# Designing a minibinder for a ribonuclease H-like protein

A surface that mixes oily and charged groups poses a chemical problem. Covering nonpolar side chains releases ordered water, but covering a charge is costly unless a polar partner replaces the water it loses. This site, on a ribonuclease H-like protein from Hyloidea frogs, presented both kinds of group to a 65-residue minibinder.

Target sequence: MAQETAGFVHVTDKPLQNPQFELFVDGSRYMNDEERFVTGFEVVTLNEILIQKPLPPHMSAQEAELRALTEACTIAKGTTANIYTDSRYAFGIAHDYGPIWRSRSFLRAQGKPIKNSVAVGRLMQAIMLPEQVAIIKVKAHTQGLSLEAKGNDQADRAAKAAALLDWTQDPEGPMCYKVDSGTTVPSDL

Starting binder: MKKIKLSPEREKDLRELMKKLTGKNYDSLSDDELIDASFDYFEKADDETIDMFHEVSLKNYKKEV

All structures and binding effects here came from computation rather than measurement. Each mutant was built on and compared with the parent sequence, meaning the best design up to that point.

## H54I + K59R + E64I

With H54I + K59R + E64I, the binder was predicted to bind better. In helix 3, isoleucine gave up histidine's hydrogen bonds to target D13 and D96 but still touched F91. In the following loop, where lysine had lacked a steady partner, R59 formed salt bridges with both aspartates and lay against H95. I64 only grazed target T5, and the pose shifted. Arginine plausibly suited the acidic pair, although the contributions were not separated. This mutant became the parent sequence.

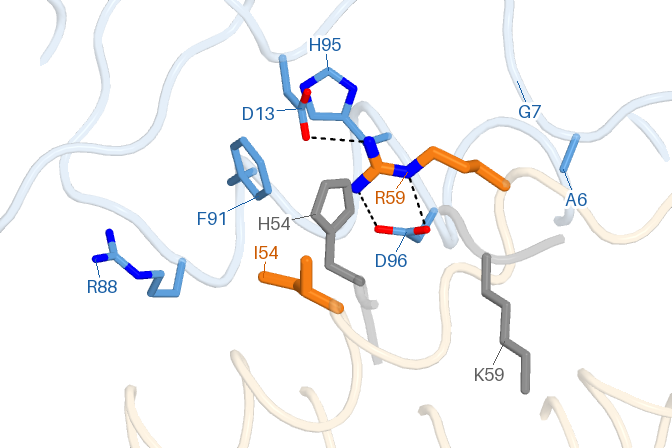
H54I and K59R near target D13, F91, H95 and D96, with old side chains gray, new ones orange and target residues blue. Throughout, dashed lines are the polar contacts of just the one model drawn; some don't hold up in repeat predictions, and the text doesn't count them.

## D32Y + I50E + Y61M

Introducing D32Y + I50E + Y61M was predicted to weaken binding greatly. In helix 2, Y32 traded a salt bridge with target R104 for packing around I100 and W101. E50 gained salt bridges to target R88 and K137, while M61, in strand 2, lost tyrosine's contacts with T5 and I100. The pose moved, and the new contacts evidently did not compensate.

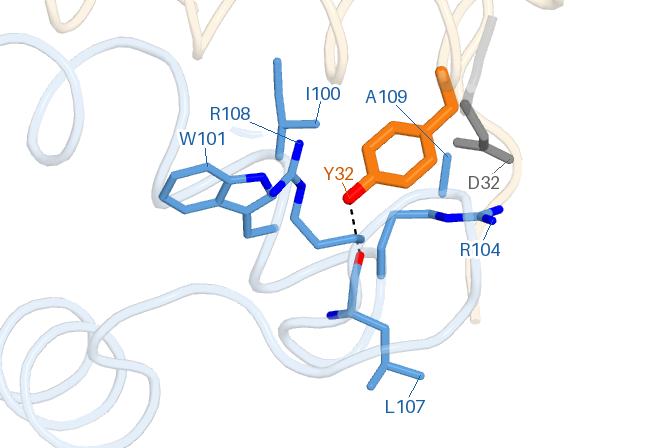
D32Y beside target I100, W101, R104 and A109.

## I50Q + I64V

The predicted change in binding for I50Q + I64V was an increase. Q50, in helix 3, rested against target R88 as isoleucine had, and V64 brushed A2 instead of T5. Binder F39 and E43 gained contact with target Y89, and binder I54 with R88. A neutral polar amide may suit an arginine neighbor, but the contacts did not clearly explain the gain. Both mutations were carried forward.

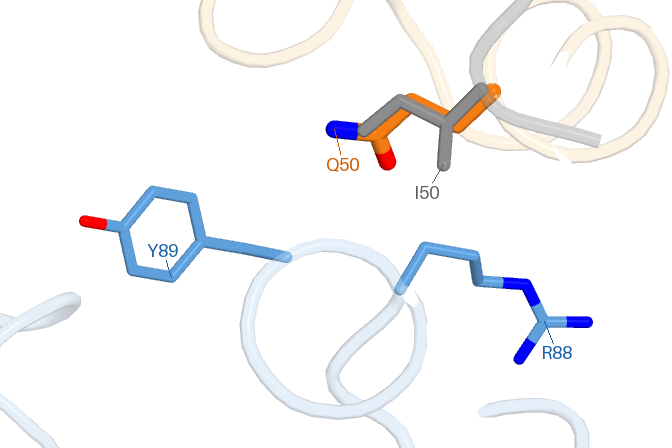
I50Q next to target R88 and Y89.

## R59E

Relative to the parent sequence, computed binding after R59E moved downward. Arginine had paired with target D13 and D96, whereas glutamate found no stable partner. Neighboring binder L58 also lost its backbone hydrogen bond to D96. This single mutation suggested that the acidic patch favored arginine over another negative charge.

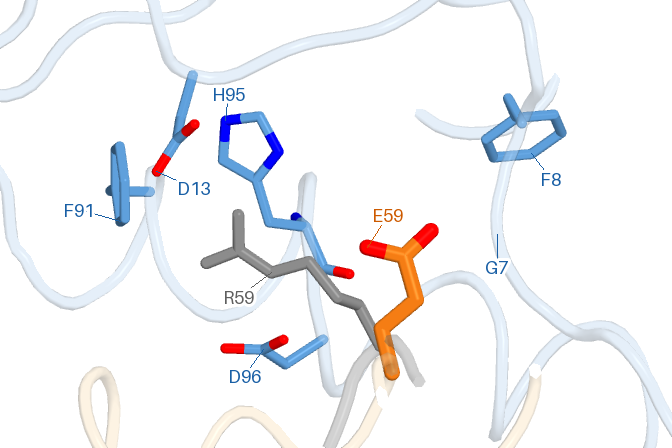
R59E near target D13, H95 and D96.

## E43R + Q50W

E43R + Q50W fell far short of the parent sequence in predicted binding. In helix 2, E43 had formed a salt bridge with target K115, and arginine put a like charge there instead. W50 reached beyond R88 to target G92 and Y97, while binder F42 lost contact with Y89 and Y97. Repulsion, crowding or both could have been responsible.

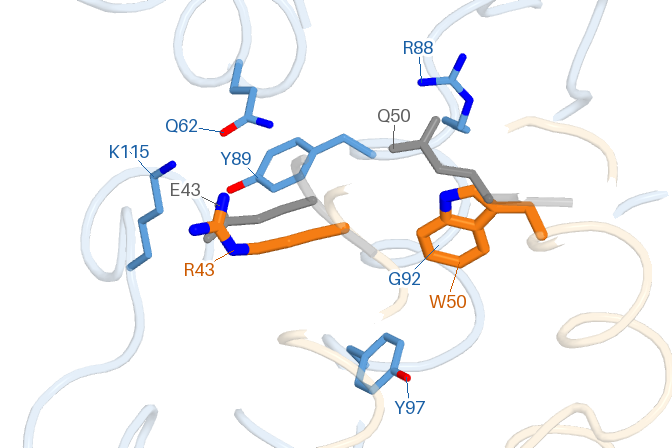
E43R and Q50W among target R88, Y89, Y97 and K115.

## I4Y + S38M

With I4Y + S38M, the binder was expected to bind far worse. In strand 1, tyrosine kept isoleucine's contact with target I100 but exchanged R104 for T5. In helix 2, methionine could not reproduce serine's hydrogen bond to target Y97. The pose shifted, perhaps because the larger side chains fitted poorly.

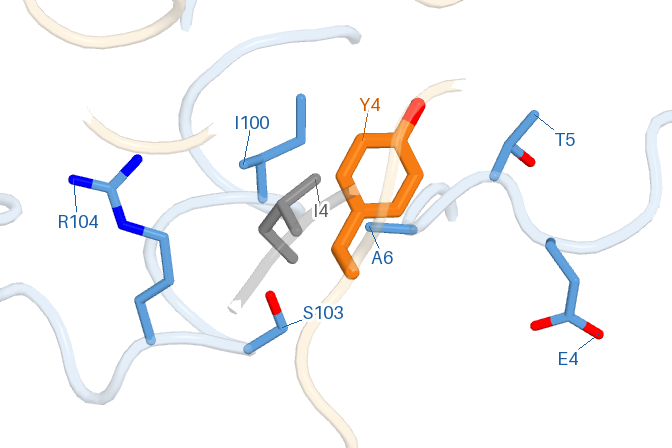
I4Y near target T5, I100 and R104.

## F39I + R59K

Introducing F39I + R59K was predicted to weaken binding sharply. The F39 ring, in helix 2, had touched target Y89, I93, Y97 and W101; the shorter isoleucine reached only the last two. K59 preserved the positive charge but lost the salt bridges to target D13 and D96, and the pose shifted. As in the starting binder, lysine made no steady contact, suggesting that arginine's broad guanidinium group mattered beyond its charge.

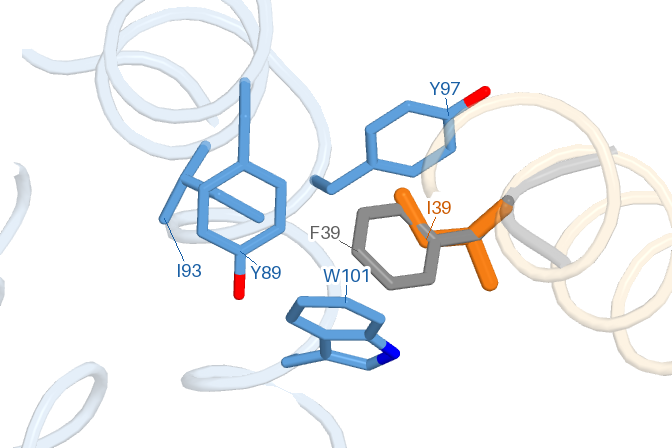
F39I against target Y89, I93, Y97 and W101.

## M1W + D51Q + Y61H

For M1W + D51Q + Y61H, the computed change in binding was a decrease. At the binder's N-terminus, tryptophan lost methionine's contacts with target L107 and A109. In helix 3, Q51 replaced salt bridges to target R88 and K137 with a neutral hydrogen bond to R88. H61 kept I100 and traded P99 for A6. Lost packing and lost charge pairing were both plausible causes.

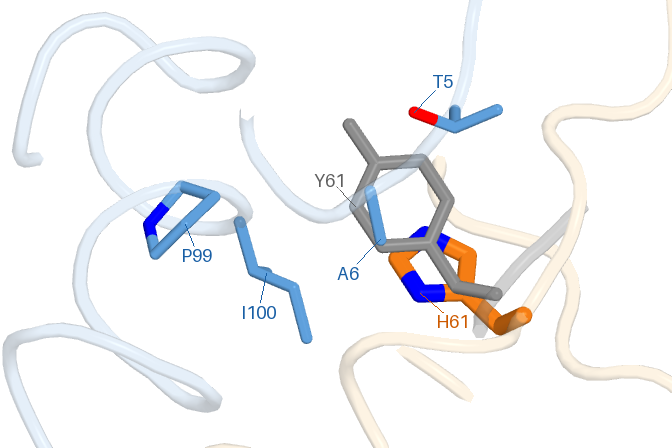
Y61H near target A6, P99 and I100.

## K63V

After K63V, predicted binding moved upward. Lysine, in strand 2, had made no lasting contact. Valine lay against target E4, and their backbones formed a hydrogen bond. Branched at its beta carbon, valine favors an extended backbone, which may have helped this pairing. Although binder R59 lost some contact with target D96, its salt bridges remained. This mutant became the parent sequence.

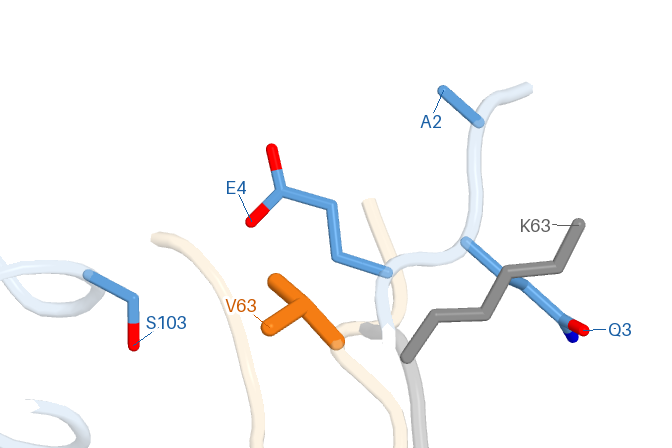
K63V alongside target A2, Q3 and E4.

## D51E

D51E roughly matched the parent sequence in predicted binding. Glutamate preserved the salt bridges to target R88 and K137 and added packing against K137. These flexible basic side chains apparently accommodated either length of acid. The parent sequence kept D51.

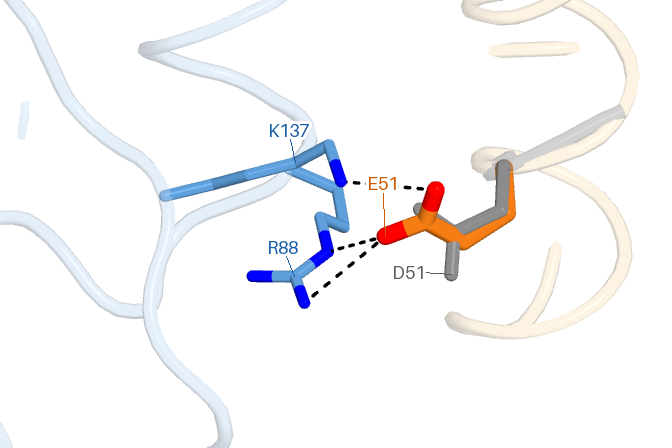
D51E facing target R88 and K137.

## D32R + F39G + I54L

With D32R + F39G + I54L, the binder was predicted to bind much worse. R32 lost the salt bridge to target R104, and glycine removed the ring that had covered the hydrophobic patch. L54 left target F91 and K137 for Y89, G92 and Y97. The binder adopted a different pose altogether, so these contacts said little about leucine itself.

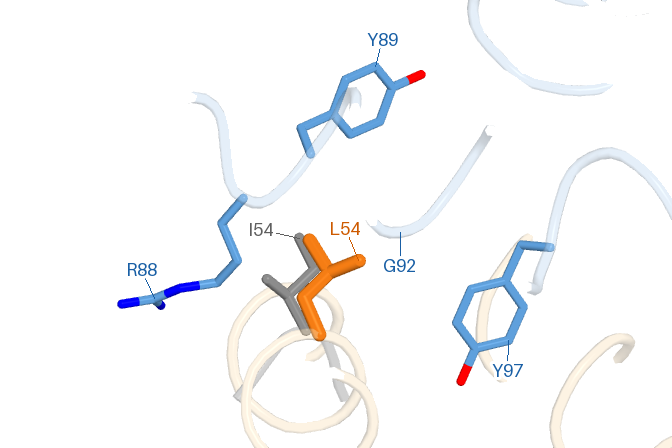
I54L near target R88, Y89, G92 and Y97, with the earlier binder superimposed on the new pose.

## D36Y + D40E

Introducing D36Y + D40E was expected to weaken binding substantially. In helix 2, tyrosine gained contact with target W101 but lost aspartate's salt bridge to R104 and hydrogen bond to the A109 backbone. E40 retained the salt bridge to target R108. Binder I4 also lost contact with I100 and R104, hinting that the bulky ring disturbed nearby packing.

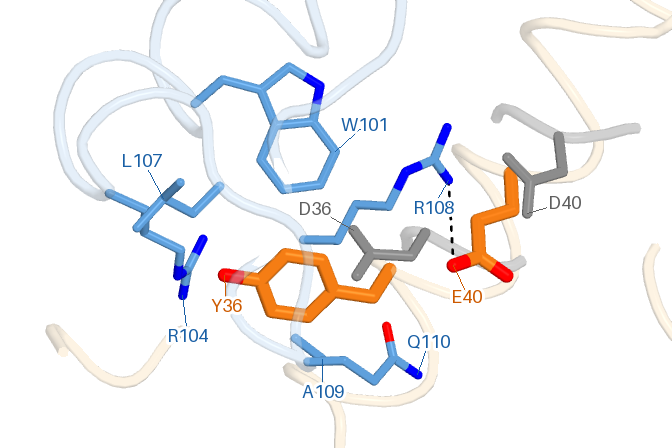
D36Y and D40E beside target W101, R104, R108 and A109.

## Y61W

The predicted change in binding for Y61W was essentially none. Tryptophan kept tyrosine's contacts with target A6 and I100 and extended to P99 and S103. There seemed to be room for a larger ring, but no clear reward for it. Y61 was retained.

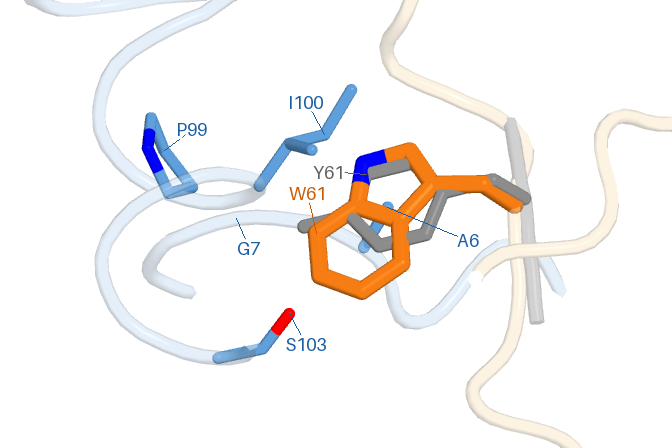
Y61W near target A6, P99, I100 and S103.

## D36E

Relative to the parent sequence, modelled binding after D36E moved downward. Glutamate kept the hydrogen bond to target A109 but switched its salt bridge from R104 to R108. Binder F39 lost contact with Y89, and binder E43 its salt bridge to K115. Since the charge was unchanged, aspartate's shorter reach probably suited this position better.

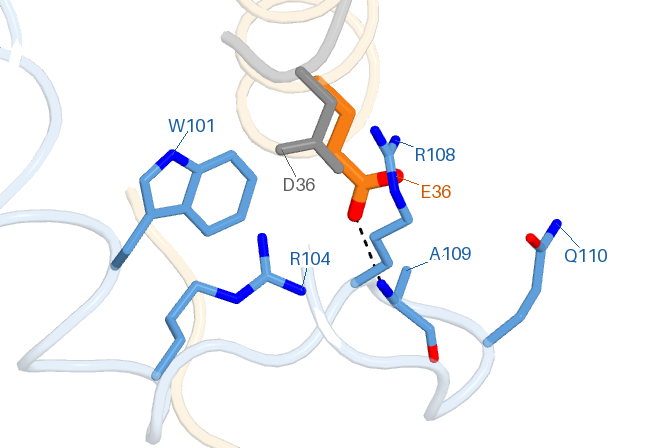
D36E among target W101, R104, R108 and A109.

## D36N + D40K

D36N + D40K badly underperformed the parent sequence in predicted binding. The aspartates had paired with target R104 and R108; one was now neutral and the other positive. The mutant could not be placed reliably on the target, so its contacts were unknown, though lost charge complementarity was a reasonable explanation.

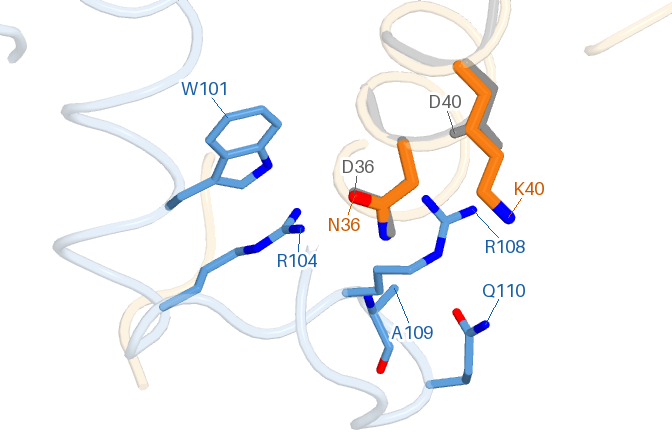
D36N and D40K near target R104 and R108, with the mutant superimposed on the earlier design's pose.

## E33D + L58S + V65H

With E33D + L58S + V65H, the binder was predicted to bind far worse. Positions 33, in helix 2, and 65, at the C-terminus, had only grazed the target and gained nothing. In the loop, serine lost leucine's packing against target D96 and Y97, and binder R59 lost its salt bridges. Leucine may have held this loop in place, although its effect was not isolated.

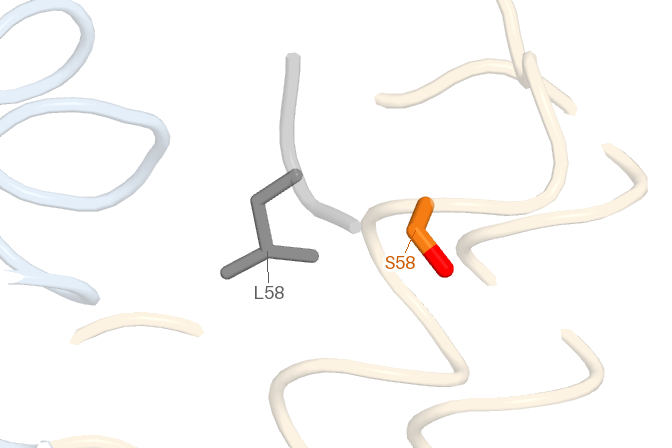
L58S with the earlier binder superimposed on the new pose, and no target residue near enough to show.

## What this target wants from a binder

The best design was the K63V mutant, carrying I50Q + H54I + K59R + K63V + E64V relative to the start. It was predicted to bind far better than the starting binder, with a confidently modelled interface.

Final binder: MKKIKLSPEREKDLRELMKKLTGKNYDSLSDDELIDASFDYFEKADDETQDMFIEVSLRNYKVVV

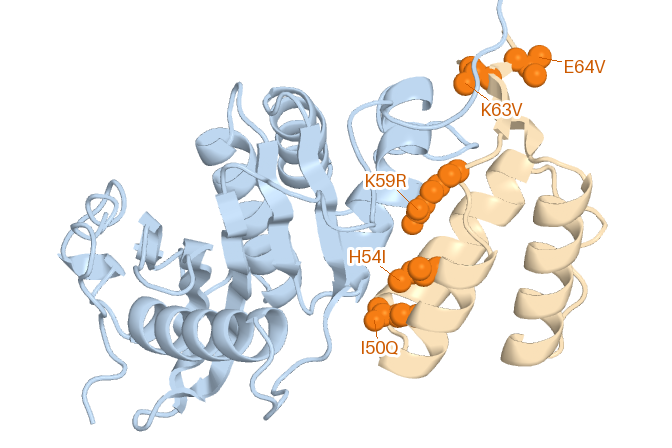
The final complex, with the target pale blue, the binder pale orange and side chains that differ from the start as orange spheres.

The predictions favored a hydrophobic center, with binder F39 and F42 covering the target around Y89 and Y97, and S38 hydrogen-bonding to Y97. Around it, they favored acids facing the target's basic residues: binder D32 and D36 at R104, D40 at R108, E43 at K115, and aspartate or glutamate at 51 for R88 and K137. Binder I4, Q50 and I54 supplied further packing.

Toward the binder's C-terminus, the predictions favored arginine at 59 for target D13 and D96, leucine beside it, tyrosine or tryptophan at 61, and valine at 63 against target E4. Single mutations argued against lengthening D36 or making position 59 acidic. Combined mutations gave less specific warnings against shrinking F39 or L58, removing the acids of helix 2, and adding bulky rings merely to gain contacts.